Engineer: The target is a redoxin domain-containing protein from Bacteroidota: MRITIFWVFLTVLTWNQVSGQDIDRQALFPFELKDTLGRVVKAADFEGKALVMDFWFTGCKGCVQVAEALHKEVMPAFANDSNVVFLSICLDVNFLQWKRSLRTGMYTNAEQVNLYTMGLGADHPLFRHYRFSGCPQLLIADRSGAVLSVSPALPMVGNRASVNSCIALIEKARNQK

The starting design is a 68-residue minibinder: MKEYTEEEVQEVLDAFKEGKKGPELKVKMHEILFQYYDKAENEEDFLEFFKENFGVDLEFLEKRVSKN

The predicted pose of the binder on its target:
């Protein structure tokens, strides 16, 4: 009796490179969220785009600081780049609180795609999949739909190195097809 | 996108008034909120709609069920 050895082909795909986990990047979690008009927004809707996902909630002081750096210093570097999309993902479980916080402009602006978890907040599969324990958090996916960076160092106003590092990371995501 | 009938809306609102929880119920509640939010001229009219049509103070209800 001969045994068909199609299983053997799978053993070559994984090797442990502790210092560089960039070789075996995982696909972006296939999320479904709602925008400000209640339209379904899926990860697949951004096929071919680099995604910069900002996770926040109302009352998060660190989120306000990251939002300020994103709006004033990071996003303007990509203002005319149709291959980069900035997403805002609010973890508020209170719908009215989210709508009111959008109007303040403290956490978001109109250049972001503003998304909501339908009241699931930190229990949403997207947030749990990446094991986020709080906000602020960034998640960056490249144009191939692979995660480039989970929880990178956050950009902060007045810290040029942090802003430049964030920009460089987004440029890397935009340049990887 | 599901559009909820007034009977279905009342059923979901009643479940929240009774203190029921769960991710499916939270999603249904927010689908209902989206269904009506964009139909109102403003937030004040949105809130009044729920008071007049379903007998619900939506701000109070959302505050109660938003506790994690």

How does it sit?

Analyst: On binder helix 2, His30, Leu33, Phe34 and Tyr37 gather around target Phe95, while Val27 and Glu31 reach target Leu120 and Met118. Helices 3 and 4 cover target Leu96 and pair glutamates with target Arg100 and Arg103. The structures and every effect described here come from a prediction model, not from measurement.

Engineer: With Val65Met in the binder, is predicted binding tightened or loosened?

Analyst: Seemingly neither. Both side chains at this helix 4 position lack a steady hold on the target, so the baseline keeps valine.

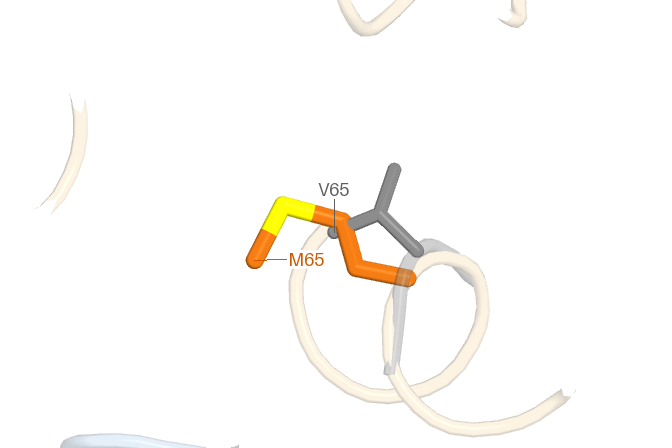
Val65Met, with no target residue near enough to draw; close-ups show old side chains in gray, new ones in orange and target residues in blue. Dashes in these pictures mark polar contacts in a single prediction; a bond that most other predictions lack is treated as absent in the text.

Engineer: True or false: Glu44Lys with Glu59Asp strengthens predicted binding.

Analyst: False; it gets weaker. Position 44 on helix 3 makes no lasting contact either way, and Asp59 on helix 4 preserves the salt bridge to target Arg100. However, helix 2 loses packing against target Met118, Gly119 and Leu120. That may explain the decline, though neither mutation can be singled out.

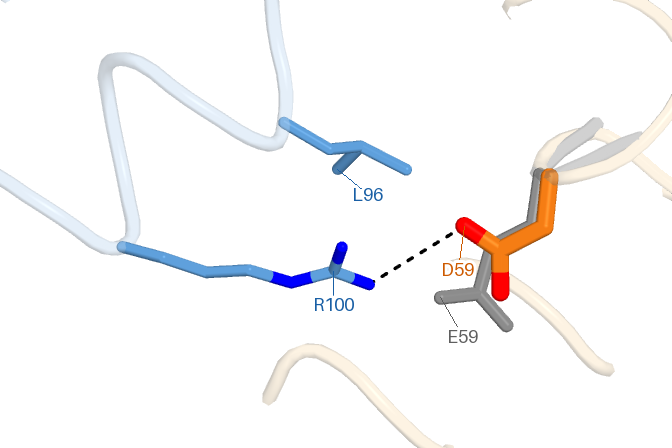
Glu59Asp beside target Leu96 and Arg100.

Engineer: In what direction, if any, would Lys26Thr move binding?

Analyst: Upward, the model says. On helix 2, lysine only grazes target Met118 and Gly119, whereas threonine packs against Gly119. A short, branched side chain probably fits better against the backbone that glycine leaves exposed. Thr26 joins the baseline.

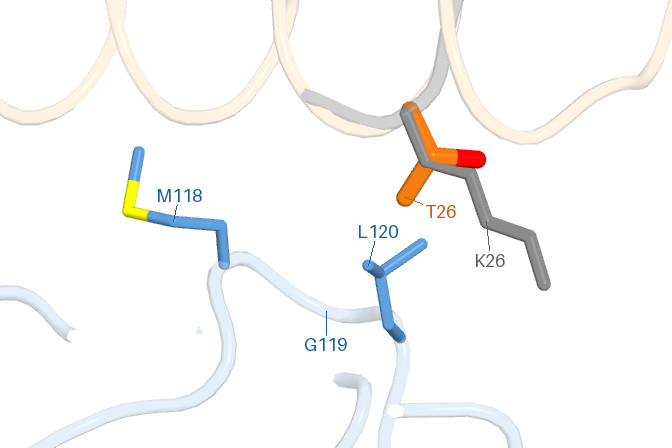
Lys26Thr with target Met118, Gly119 and Leu120.

Engineer: Does Tyr37Trp tighten or loosen binding?

Analyst: Neither, by the look of the prediction. Tryptophan retains tyrosine's packing on target Phe95 and Lys99 but gives up the hydrogen bond to target Arg103. Binder Met1 also leaves target Gly38. The larger ring may offset these losses, but Tyr37 stays.

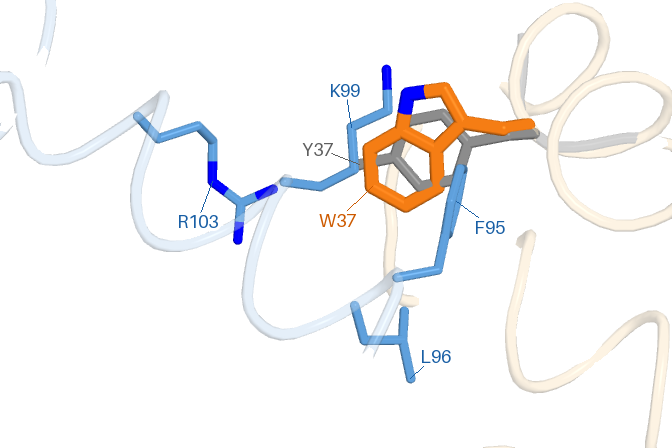
Tyr37Trp with target Phe95, Leu96, Lys99 and Arg103.

Engineer: True or false: Val27Glu with Leu33Phe strengthens binding.

Analyst: False; predicted binding gets much weaker. Phe33 rests on target Phe95 as leucine does, but Glu27 abandons valine's packing on target Leu120 and merely brushes Met118. Binder His30 also loses target Gly119. A charge replacing a hydrophobic contact is the likelier culprit, although the pair doesn't isolate it.

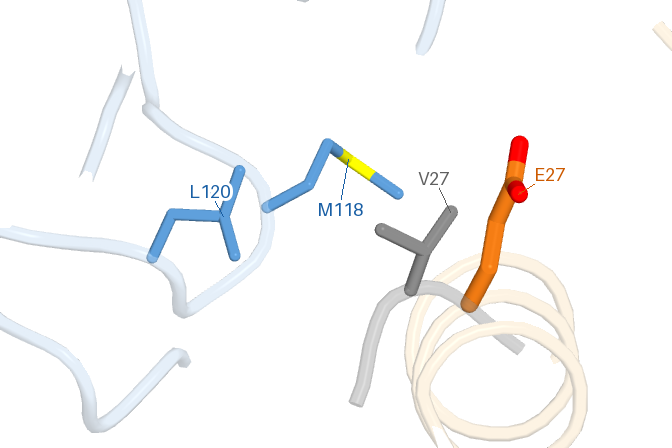
Val27Glu with target Met118 and Leu120.

Engineer: Which way, if any, would Glu31Gln move binding?

Analyst: Sharply downward in the prediction, with no reliable placement for the binder. In the baseline, Glu31 only skims target Lys34 and Met118. Glutamine has nearly the same shape, so the negative charge near that lysine may matter, though such light contacts hardly explain so large a fall.

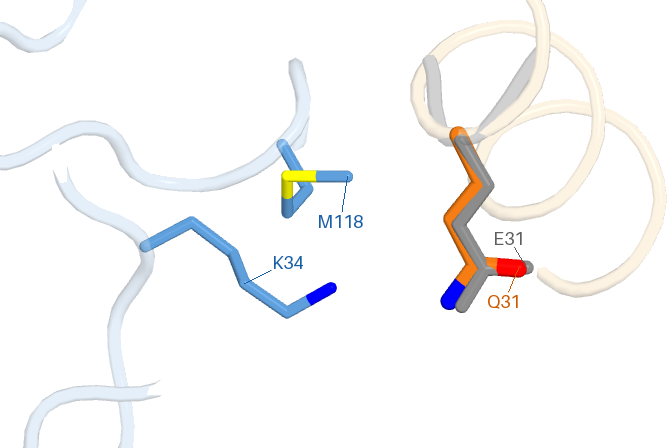
Glu31Gln, overlaid on the baseline pose, with target Lys34 and Met118.

Engineer: With Leu58Trp and Lys63Ile, is binding tightened or loosened?

Analyst: Greatly loosened, as modelled. Both are on helix 4. Tryptophan, like leucine, scarcely reaches target Leu96, and isoleucine drops lysine's faint contact with target Asn94. Binder Tyr37 actually gains packing on Leu96, so the contacts leave this result unexplained.

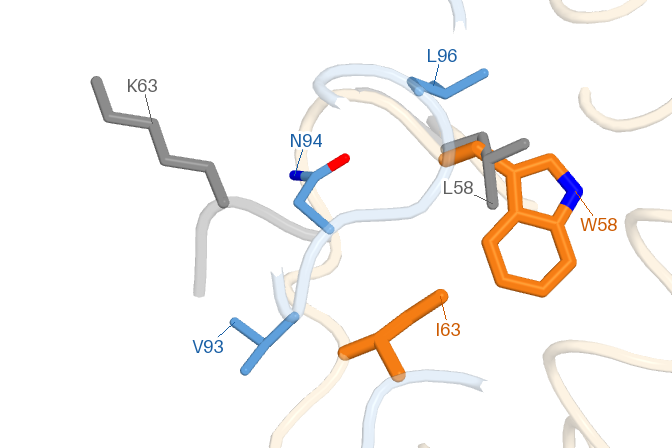
Leu58Trp and Lys63Ile with target Val93, Asn94 and Leu96.

Engineer: True or false: Asp38Asn with Glu43Asp strengthens binding.

Analyst: False; predicted binding is essentially unchanged. Asn38 turns a glancing contact on helix 2 into a hydrogen bond to the backbone of target Leu37. The shorter Asp43 on helix 3 keeps the salt bridges to target Arg100 and Arg103 but loses packing on Leu96 and Arg100. Elsewhere, binder Glu31 pairs with target Lys34, while binder Glu62 releases target Phe95. Gains and losses seem to cancel, and neither mutation is kept.

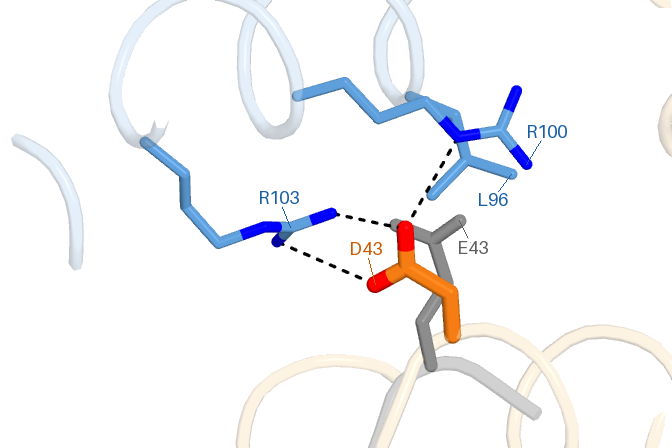
Glu43Asp with target Leu96, Arg100 and Arg103.

Engineer: In what direction, if any, would Val27Lys move binding?

Analyst: Steeply downward, by the prediction. Lysine finds no steady partner in place of valine's contact with target Leu120. The binder shifts, and its His30 loses the hydrogen bond to the backbone of target Val93. Together with the Glu27 variant, this suggests the spot suits a compact hydrophobic side chain better than either charge.

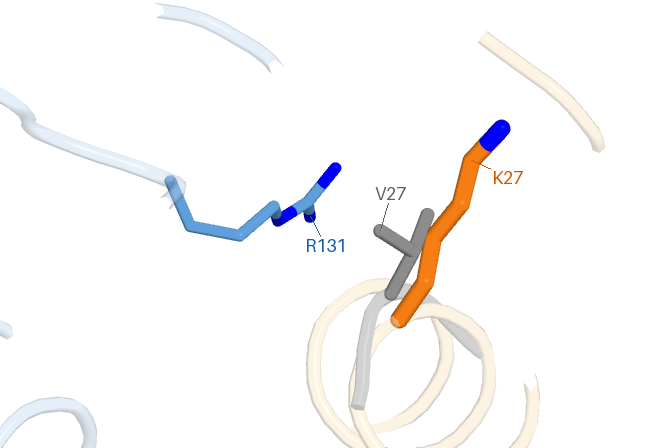
Val27Lys near target Arg131, with the old binder overlaid on the new pose.

Engineer: Is binding tighter or looser with Tyr37Phe?

Analyst: Looser, going by the model. The ring still lies against target Phe95 and Lys99, but without the hydroxyl it cannot hydrogen-bond to target Arg103. Binder Met1 again leaves target Gly38, and new contacts with target Leu37 and Asn94 don't make up the difference. Tryptophan tolerates losing the same bond, so perhaps this position needs either the hydroxyl or a larger ring.

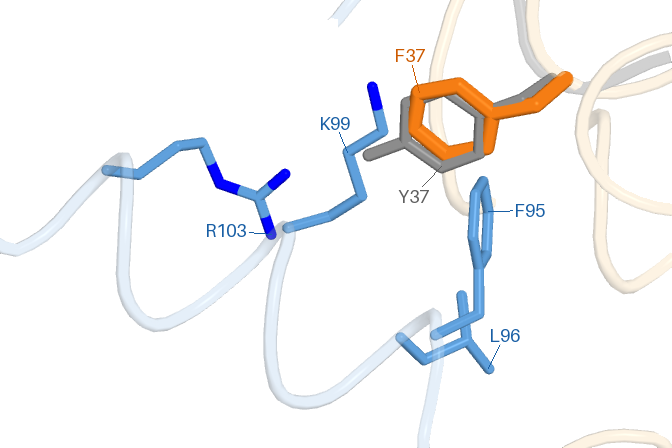
Tyr37Phe with target Phe95, Leu96, Lys99 and Arg103.

Engineer: True or false: Glu43Arg with Glu62Trp strengthens binding.

Analyst: False; predicted binding falls steeply, and the model cannot place the binder confidently. Arg43 would face target Arg100 and Arg103 with a like charge where glutamate forms salt bridges. Trp62 removes the helix 4 carboxylate that hydrogen-bonds to the backbone of target Phe95 and Leu96. Either could be responsible.

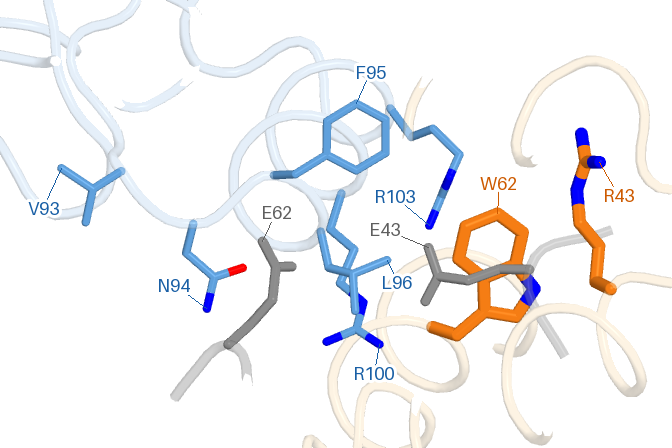
Glu43Arg and Glu62Trp, overlaid on the baseline pose, with target Asn94, Phe95, Leu96, Arg100 and Arg103.

Engineer: Where, if anywhere, would His30Tyr with Tyr37Glu take binding?

Analyst: Far downward in the model, leaving no trustworthy pose. His30 hydrogen-bonds to target Tyr116 and the backbone of Val93 and Met118, in a space tyrosine may overfill. Glu37 removes the ring lying on target Phe95 and Lys99. Their separate effects are unknown.

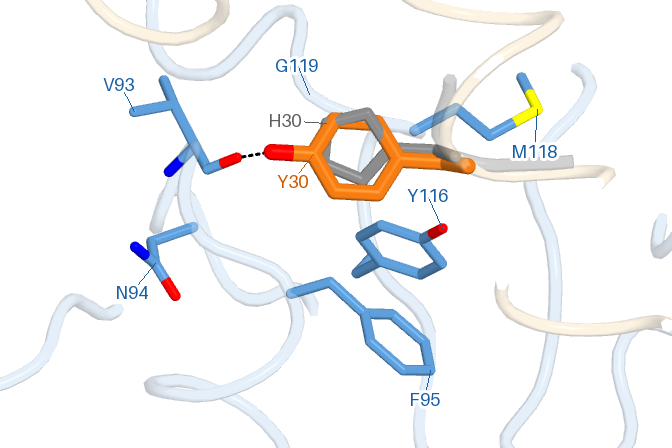
His30Tyr with target Val93, Phe95, Tyr116, Met118 and Gly119.

Engineer: With Leu58Ile, is binding tightened or loosened?

Analyst: Apparently neither, in the prediction. Isoleucine packs on target Leu96, which leucine only grazes, and binder Tyr37 and Asp38 gain packing on target Leu96 and Leu37 respectively. The extra contact brings no clear benefit, so Leu58 remains.

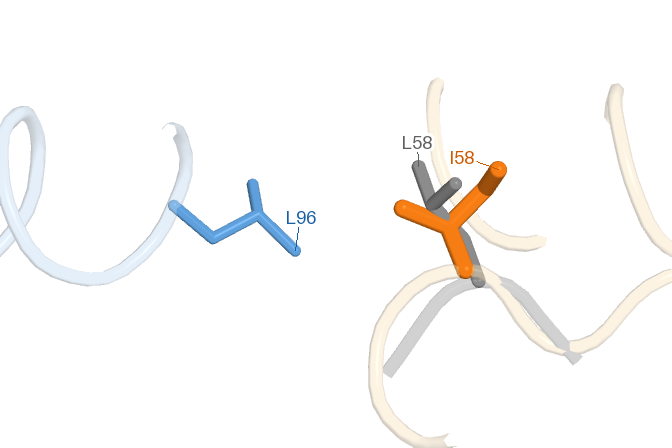
Leu58Ile beside target Leu96.

Engineer: True or false: Met29Phe with His30Asn strengthens binding.

Analyst: True, predicted binding improves. Position 29 on helix 2 has no steady target contact before or after. Asn30 keeps the packing and backbone hydrogen bond with target Met118 but sheds histidine's contacts with target Val93, Phe95, Tyr116 and Gly119. The contacts don't account for the gain. A smaller residue might ease crowding, or phenylalanine might support the binder's fold, but neither can claim the credit. Both enter the baseline.

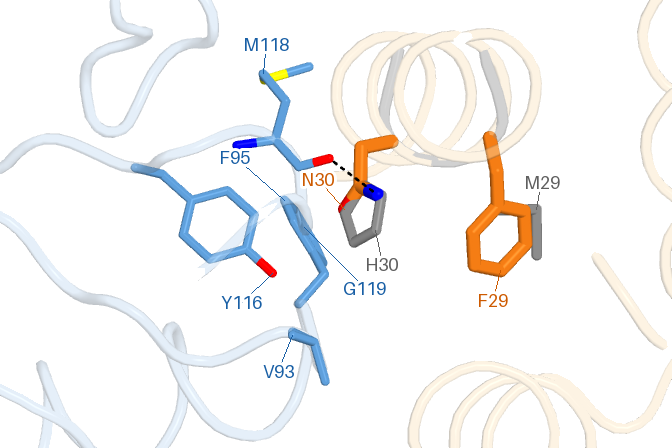
Met29Phe and His30Asn with target Val93, Phe95, Tyr116, Met118 and Gly119.

Engineer: In what direction, if any, would Phe34Arg with Tyr37Gln move binding?

Analyst: Strongly downward, as computed, and the pose becomes uncertain. Binder Phe34 nestles among target Lys34, Leu37, Gly38, Phe95, Trp98, Tyr116 and Met118, a largely hydrophobic pocket that probably suits arginine poorly. Gln37 removes the neighbouring ring from target Phe95 as well, so the blame cannot be divided.

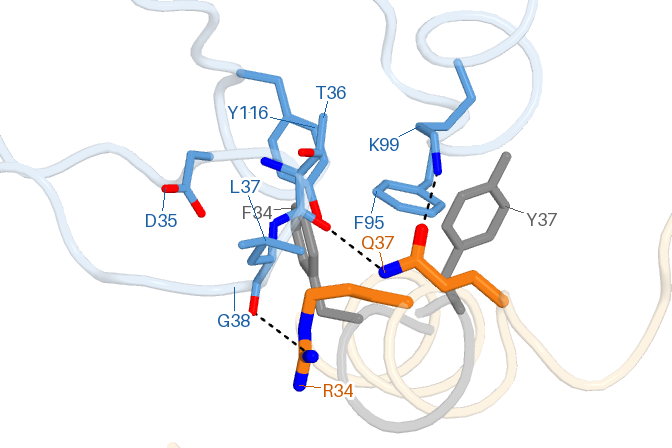
Phe34Arg and Tyr37Gln with target Leu37, Gly38, Phe95, Lys99 and Tyr116.

Engineer: On this baseline, does Tyr37Trp tighten or loosen binding?

Analyst: Seemingly neither, the model says. Again the ring covers target Phe95 and Lys99 while the hydrogen bond to target Arg103 disappears. Tryptophan looks like a workable substitute without an advantage, and tyrosine stays.

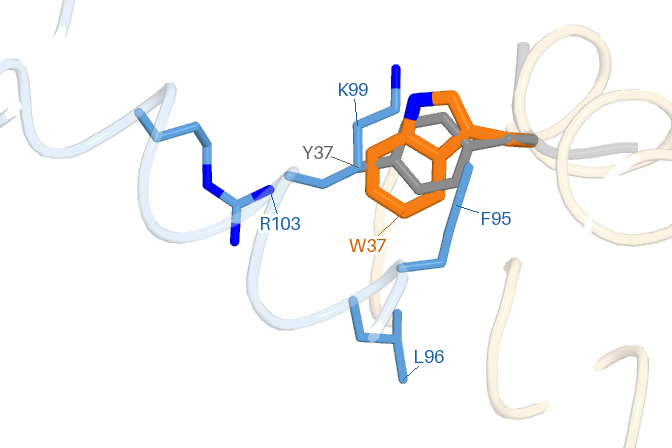
Tyr37Trp with target Phe95, Leu96, Lys99 and Arg103.

Engineer: True or false: Val65Met strengthens binding on this baseline.

Analyst: False; predicted binding is about the same. Methionine now brushes target Val93, unlike valine, and binder Met1 picks up target Lys34. These peripheral contacts seem to add little, so Val65 is retained.

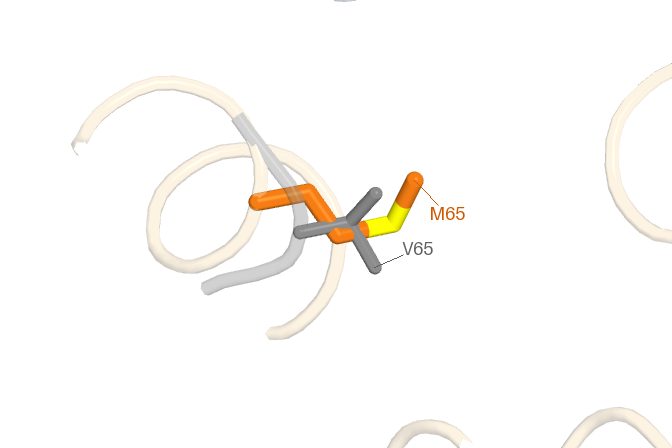
Val65Met, with no target residue close enough to draw.

Engineer: Which way, if any, would Arg64Leu move binding?

Analyst: Far downward, according to the prediction. On helix 4, arginine has no steady target contact, while leucine packs on target Asn94, and binder Asn30 gains contacts with target Val93 and Phe95. But binder Glu43 and Leu47 come off target Leu96, and binder Glu62 loses its hydrogen bond to the backbone of target Phe95. The new contacts may come at the expense of a more valuable grip around Leu96.

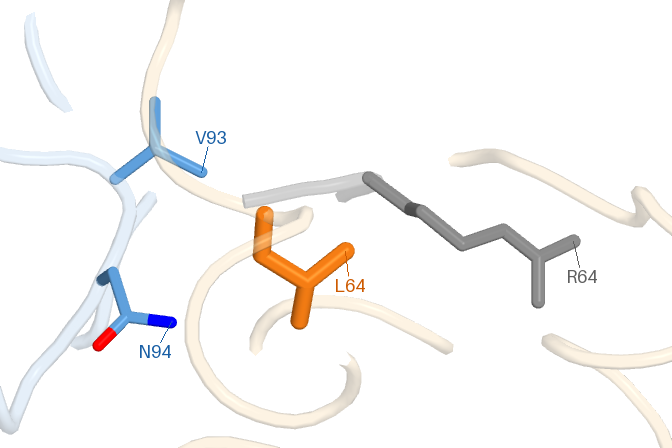
Arg64Leu with target Val93 and Asn94, the old binder overlaid on the new pose.

Engineer: Which design comes out best overall?

Analyst: The one carrying Lys26Thr, Met29Phe and His30Asn, with a confidently modelled interface and better predicted binding than the start: MKEYTEEEVQEVLDAFKEGKKGPELTVKFNEILFQYYDKAENEEDFLEFFKENFGVDLEFLEKRVSKN

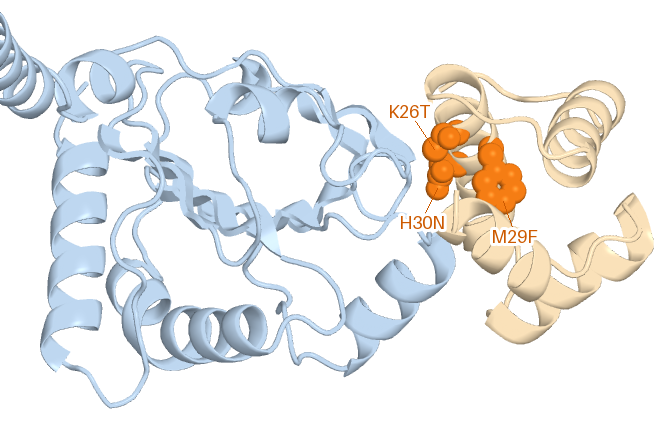
The final complex, with the target pale blue, the binder pale orange and the side chains that differ from the start as orange spheres.

Engineer: What does this target want from a binder?

Analyst: The predictions favor a hydrophobic centre on binder helix 2, with Phe34 in the pocket beside target Phe95, Leu33 alongside, and tyrosine or tryptophan at 37. Toward target Met118, Gly119 and Leu120, they favor compact side chains: Thr26, Val27, and Asn30 in company with Phe29. Binder Phe46 and Leu47 cover target Leu96.

Around that centre, they favor acidic binder residues: Glu31 by target Lys34, positions 43 and 59 facing the target arginines, and Glu62 against the backbone of target Phe95 and Leu96.

They argue against a charge at 27, glutamine at 31, phenylalanine at 37 and leucine at 64. On the evidence of paired mutations only, they also discourage polar replacements for the rings at 34 and 37, a positive charge at 43, and bulky rings at 30, 58 or 62. Added contacts alone are a poor guide to predicted binding here.